Substitutions in a nanobody directed at IacP

The target is the putative acyl carrier protein IacP from Tautonia, possibly a single domain of it: MSDQDLLSSVSGAIRSCSEVARDLAIDPHSRLVEDLSLDSLDLVAVMMHLQDEHAIELDLDAVPGFEVVSDLMTELARQVRPRAA

The starting nanobody is: QVQLVESGGGLVQAGGSLRLSCAASGSIGSDNVMGWYRQAPGKQRELVAAISTGGTTLYADSVKGRFTISRDNAKNTVYLQMNSLKPGDTAVYYCNLLDKVSSKFESYWGQGTQVTVSS

Co-folded model of the target and the binder:
Amino acid sequence: MSDQDLLSSVSGAIRSCSEVARDLAIDPHSRLVEDLSLDSLDLVAVMMHLQDEHAIELDLDAVPGFEVVSDLMTELARQVRPRAA
Amino acid sequence: QVQLVESGGGLVQAGGSLRLSCAASGSIGSDNVMGWYRQAPGKQRELVAAISTGGTTLYADSVKGRFTISRDNAKNTVYLQMNSLKPGDTAVYYCNLLDKVSSKFESYWGQGTQVTVSS
């Protein structure tokens, strides 16, 4: 997936799972808590939405490092891109 | 540091019930989500249910009407009442705490408890 596809997927999930963020501008630098007002339940719902959309398992152990939208895009990219190993 | 201690798993016949408990200890913020995830062999880990400190809940469609999540905020303990169990509910069930700390989310996992539903 391109970066544009990743952003579209992540932003769509955020807007589907948060009434507050539905009408906000979302870009890779948007802060999940400070800019988009996502609470912990919102993040869980976003992760579930992405797993269902792409038929993948996201690494929930990476969540402590999530601060901005691009962190979600990076995790999504890692899980949707097959590895040789 | 946060520790999660799970209990209540086991073997039960289809149609039966189990109640899972998970107690969180350590430094935990006032805005967090506790929840249950499950993973069967060869399958992806999936959310079962989650509950915020404010009492808002989220359920996977496959368990709605059969499972009930609740919490005791004073004890930082989450419960999952599982009724009308089916063989497809067989999995390792993991407790999760997602804690909002400043501008970050912190996630902690329990070691898991086996739930086996026999036909």

The site combines a hydrophobic, largely helical surface, including target Val33, Leu41, Leu43, Met48 and Leu60, with polar residues such as Asp39, Ser40 and Glu57. At the start, binder Val33 in CDR1 rests on target Ser40 and Leu41, CDR2 meets Leu41 and Ala45, and CDR3 covers Val33, Glu34, Asp39, Ser40 and Leu43. The framework reaches target Met48, Glu57, Leu60 and Asp61. Nanobody numbering is sequential along the chain.

All structures here are predicted, and every effect comes from comparing the modelled interfaces, with nothing measured. Each step alters the incumbent, the best design up to that point.

The first step, S102P+F105L, is predicted to impair binding. Both positions are in CDR3, where Ser102 only grazes target Val33 but Phe105 lies against Val33, Asp39, Ser40 and Leu43. The variant cannot be placed with confidence, so its contacts are unknown. Leucine may cover this patch less well than an aromatic ring, or proline may distort the loop. The starting design stays.

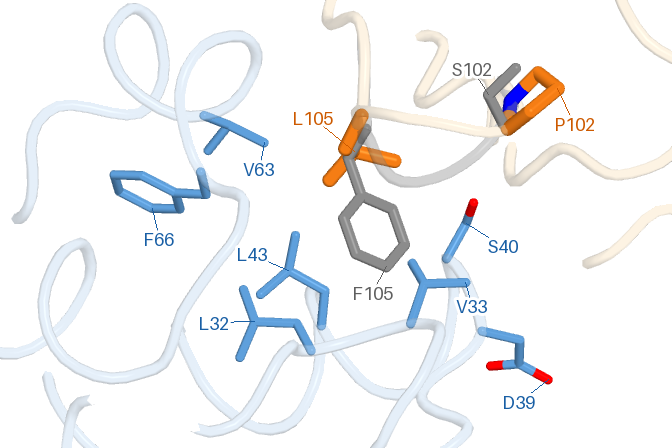
S102P+F105L laid onto the earlier pose near target Val33, Asp39, Ser40 and Leu43, with old side chains gray, new ones orange and target residues blue. These views use one predicted model apiece and draw its polar contacts as dashes; the discussion ignores those that don't recur across predictions.

With G55S+K100L, the modelled interaction gets much stronger. Position 55 in CDR2 has no lasting contact as either glycine or serine. In CDR3, Leu100 touches target Val33 as Lys100 did, and an uncharged hydrocarbon plausibly suits that neighbour better. Elsewhere, binder Asp31 gains a hydrogen bond to target Ser40, binder Arg45 a salt bridge with Glu57, and binder Lys104 a contact with Glu67. Neither substitution is isolated, and both enter the incumbent.

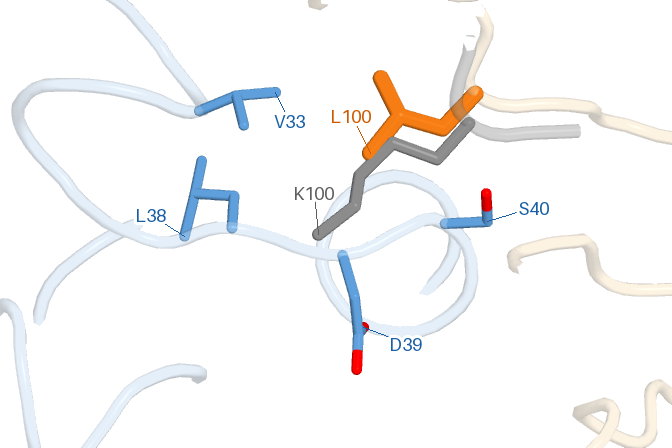
K100L beside target Val33, Leu38, Asp39 and Ser40.

N32Y+K104N greatly weakens the modelled interaction and is discarded. Asn32 in CDR1 brushes target Ser40, while Lys104 in CDR3 lies along Gly65 and Glu67. No reliable pose emerges for the variant. Tyrosine could crowd the Ser40 region, and asparagine gives up both reach and a positive charge beside an acidic residue, but either could be responsible.

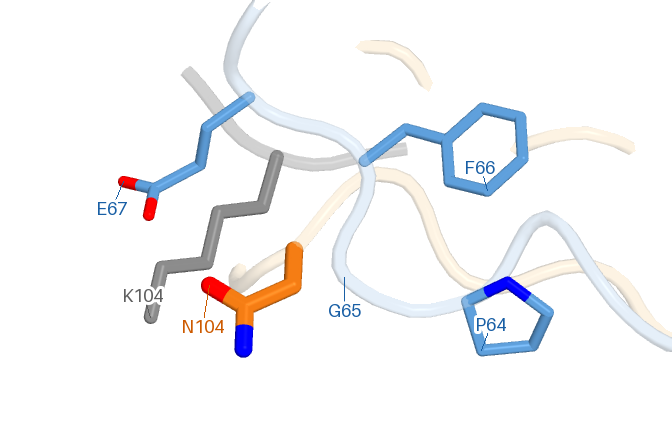
K104N laid onto the earlier pose, with target Pro64, Gly65, Phe66 and Glu67.

S103G on its own is predicted to impair binding. Ser103 in CDR3 rests against target Glu34, whereas glycine only skims Val33 and Glu34. Binder Leu58 picks up target Val44, but binder Asp31 loses its hydrogen bonds to Ser40 and the Arg45 salt bridge disappears. A more flexible loop may hold these distant polar contacts less steadily. The incumbent keeps its serine.

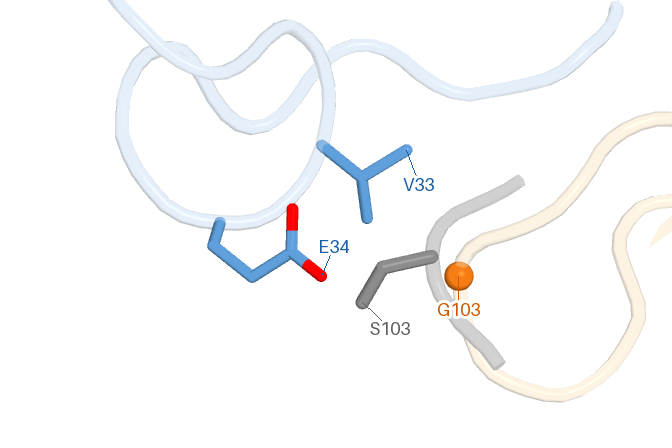
S103G next to target Val33 and Glu34.

For S52Y+S103G, predicted binding falls sharply, and the pair is dropped. Ser52 in CDR2 sits against target Leu41, and Ser103 against Glu34; the variant has no trustworthy pose. Because S103G alone costs less, tyrosine probably adds to the damage, perhaps by being too bulky for the space beside Leu41.

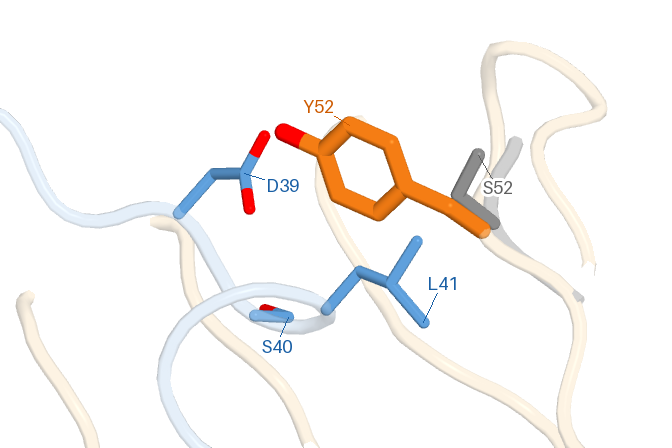
S52Y laid onto the earlier pose, near target Asp39, Ser40 and Leu41.

The next step, G29S+S103G+S107M, strengthens the modelled interaction. Position 29 in CDR1 stays clear of the target, and Gly103 again largely lets go of Glu34. In CDR3, Ser107 touched target Pro64, whereas Met107 reaches the hydrophobic Leu60 and Val63. Binder Leu58 gains Val44, although the Arg45 salt bridge, the Lys104 contact with Glu67 and the Phe105 contact with Ser40 are lost. Binder Asp31 also comes near target Asp39, a like charge. Since S103G alone was unfavorable, the new methionine packing is an attractive explanation, though G29S may contribute. All three are carried forward.

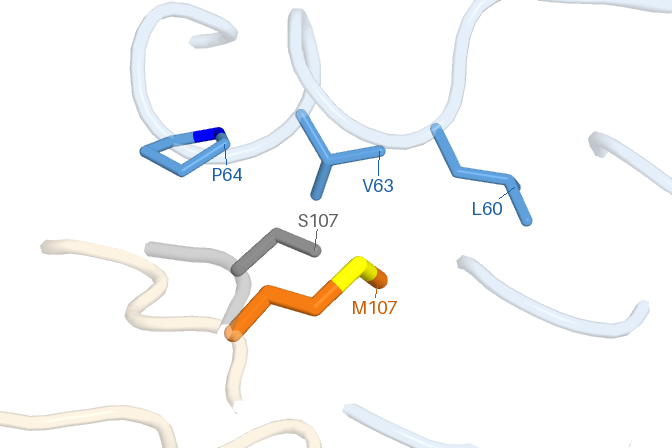
S107M with target Leu60, Val63 and Pro64.

S52N is predicted to improve binding and joins the incumbent. Asparagine contacts target Leu41 just as serine did, and the backbone hydrogen bond from binder Leu98 to target Ser40 is lost, so the contacts do not account for the gain. A modest increase in size may fill a space that tyrosine would overfill.

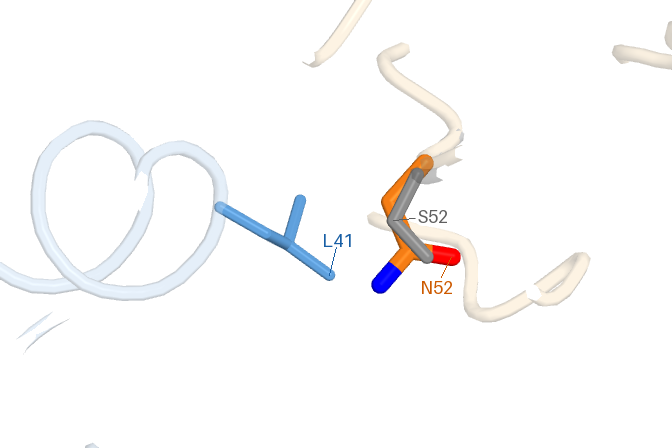
S52N beside target Leu41.

D31S leaves predicted binding essentially unchanged. Asp31 in CDR1 hydrogen bonds to the side chain and backbone of target Ser40, but also presses against the similarly charged Asp39. Serine keeps only a faint touch on Ser40, and the Leu98 backbone hydrogen bond returns. Relief from repulsion and the restored bond may offset what is lost. Asp31 stays.

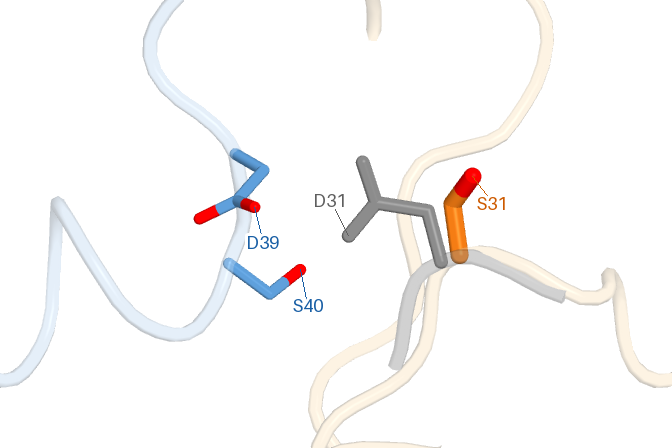
D31S near target Asp39 and Ser40.

Under S55G+G103P+M107L, the modelled interaction gets weaker. Position 55 still makes no stable contact, Pro103 settles against target Glu34, and Leu107 keeps Leu60 but trades Val63 for Pro64. Binder Phe105 gains Ser40 and Val63, Leu98 regains its hydrogen bond, and Asp31 stops pressing on Asp39. These contacts offer no clear cause; branched leucine may fit less well than methionine, or proline may constrain CDR3 unhelpfully. None of the three is kept.

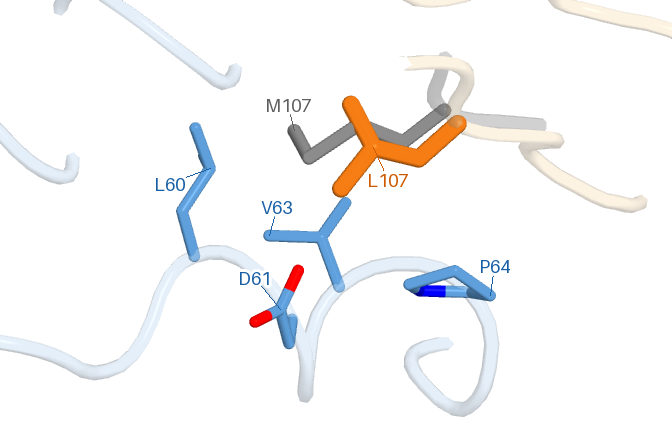
M107L among target Leu60, Asp61, Val63 and Pro64.

L58G+F105P is predicted to impair binding severely and is set aside. Leu58 in CDR2 covers target Leu41, Val44 and Ala45, all of which glycine abandons. Pro105 retains Leu43 and meets Val63 and Phe66, but loses Val33. New contacts from binder Leu100 to Ser40 and Lys104 to Glu67 apparently cannot make up for removing large hydrophobic side chains from both loops.

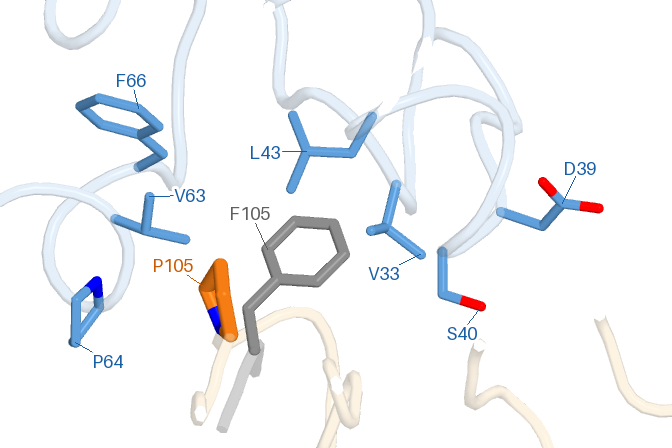
F105P with target Val33, Asp39, Ser40, Leu43, Val63 and Phe66.

N52S+G103P+M107A also leaves the modelled interaction far weaker, and the incumbent stands. Ser52 still meets target Leu41, Pro103 grazes Val33, Glu34 and Glu67, and Ala107 touches Val63 and Pro64 but no longer Leu60. The nanobody shifts on the target, separating binder Leu47 from Met48, Leu58 from Val44 and Asp31 from Asp39. Undoing the favorable S52N probably explains part of this, with the shorter side chain at 107 and the proline as other candidates.

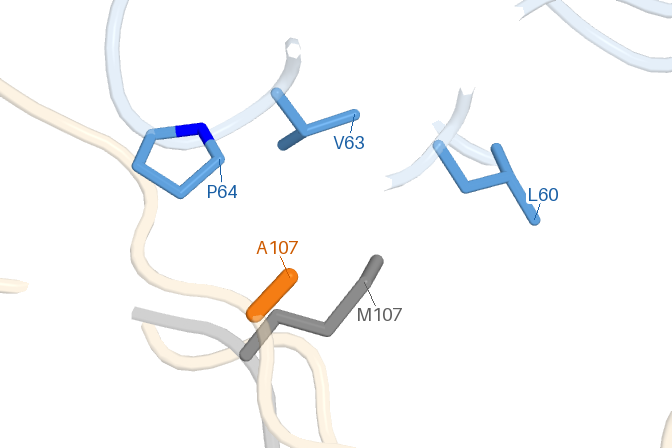
M107A near target Leu60, Val63 and Pro64.

With N32R+L100R, predicted binding declines. In the incumbent, binder Asn32 makes a backbone hydrogen bond to target Ser40, whereas Arg32 has no persistent contact. Arg100 keeps Val33, adds Asp39 and hydrogen bonds to the backbone of Leu38, while binder Asp31 loses its bond to the Ser40 backbone. Positive charge might seem suited to this acidic surface, but the disturbance between CDR1 and Ser40 may outweigh any benefit. Both arginines are rejected.

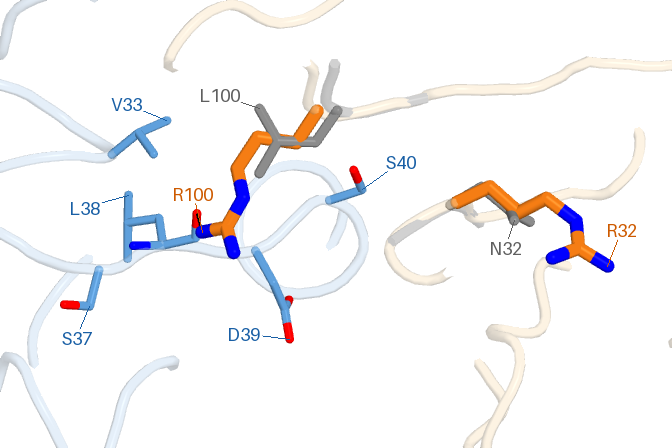
N32R+L100R around target Val33, Leu38, Asp39 and Ser40.

L58N weakens the modelled interaction, so leucine remains. Asparagine gives up target Leu41, Val44 and Ala45 and touches only Met48. The Leu98 hydrogen bond returns, but binder Asp61 approaches the like charge of target Asp52. A polar amide is probably a poor match for this nonpolar helix face.

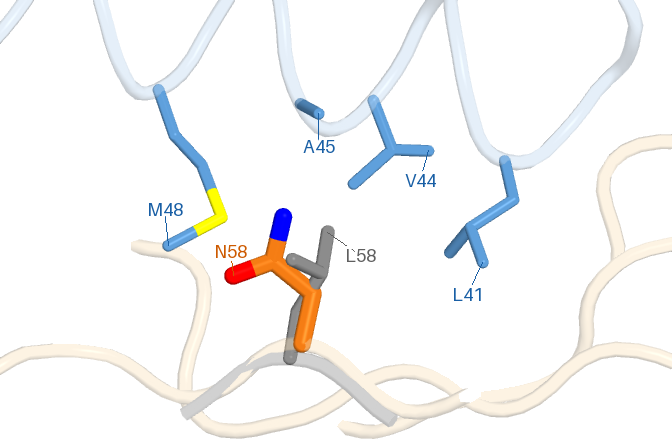
L58N against target Leu41, Val44, Ala45 and Met48.

L100P+S102N makes the modelled interaction stronger. Pro100 only brushes target Val33 and Ser40, and position 102 has no regular contact before or after. The gains lie elsewhere: binder Leu98 recovers its backbone hydrogen bond to Ser40, Lys104 meets Glu67, and Phe105 reaches target Leu32. Binder Asp31 withdraws from Asp39, easing the repulsion at the cost of its bond to the Ser40 backbone. The pair may act by reshaping CDR3, which would make direct packing from position 100 dispensable. Both are adopted.

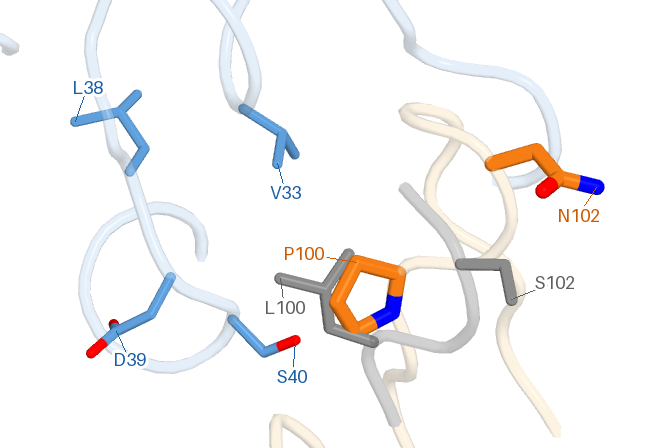
L100P+S102N near target Val33, Leu38, Asp39 and Ser40.

L58G, now alone, is predicted to impair binding. In this incumbent Leu58 spans target Leu41, Val44, Ala45 and Met48, and glycine holds none of them. Together with L58N, this suggests that the position needs hydrophobic bulk. Leucine is retained.

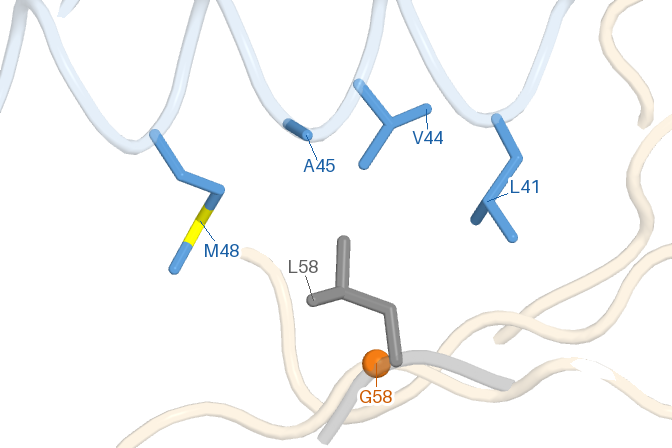
L58G with target Leu41, Val44, Ala45 and Met48.

N52K+L58M+F105H brings a large drop in predicted binding and is not kept. In the incumbent, Asn52 touches target Leu41 and Leu58 covers the helix face. Phe105 nestles among Leu32, Val33, Asp39, Ser40, Leu43 and Phe66, with its backbone hydrogen bonded to those of Gly65 and Phe66. The variant yields no dependable pose. A long, charged lysine beside Leu41 or a more polar ring in the Phe105 pocket could be at fault, and the effect of methionine cannot be separated from theirs.

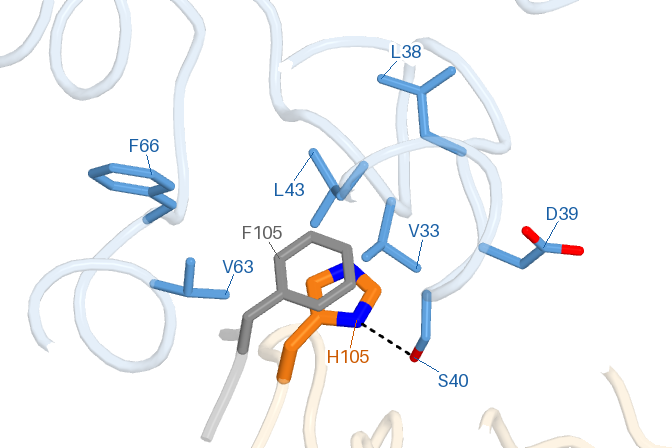
F105H laid onto the earlier pose, among target Val33, Asp39, Ser40, Leu43 and Phe66.

The best design overall carries G29S+S52N+G55S+K100P+S102N+S103G+S107M. It has a confidently modelled interface and is predicted to bind far better than the start. Its sequence is: QVQLVESGGGLVQAGGSLRLSCAASGSISSDNVMGWYRQAPGKQRELVAAINTGSTTLYADSVKGRFTISRDNAKNTVYLQMNSLKPGDTAVYYCNLLDPVNGKFEMYWGQGTQVTVSS

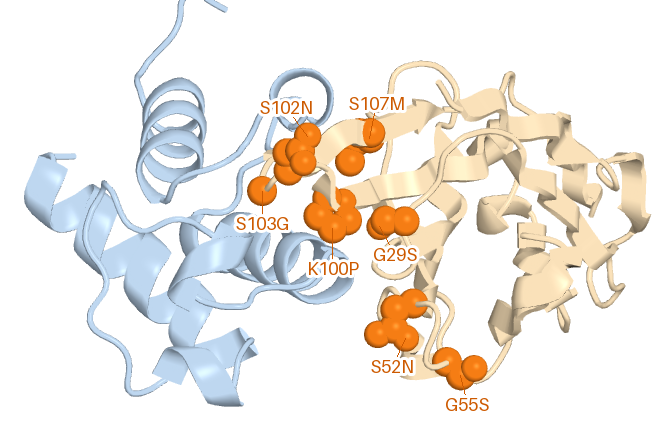
The whole final complex, with the target pale blue, the binder pale orange and side chains that differ from the start as orange spheres.

For this target, the predictions favor hydrophobic coverage around a polar attachment to Ser40. The clearest preference is for leucine at binder position 58, across target Leu41, Val44, Ala45 and Met48. Phenylalanine at 105 fills the pocket by target Leu32, Val33, Leu43 and Phe66, and methionine at 107 meets Val63, although both were changed only alongside other positions. Asparagine is preferred to serine at 52, beside target Leu41. The backbones of binder Asp31 and Leu98 bond to Ser40, and Lys104 lies by target Glu67. Binder Val33, Tyr37, Gln44, Leu47, Thr56 and Trp109 complete the interface but were never varied.

In CDR3, the predictions favor an uncharged residue at 100, with proline doing well when paired with Asn102, and they accept Gly103 only together with Ser29 and Met107. They argue against glycine or asparagine at 58 and, less certainly, against replacing Phe105, shortening Met107, or putting large side chains at 32 and 52.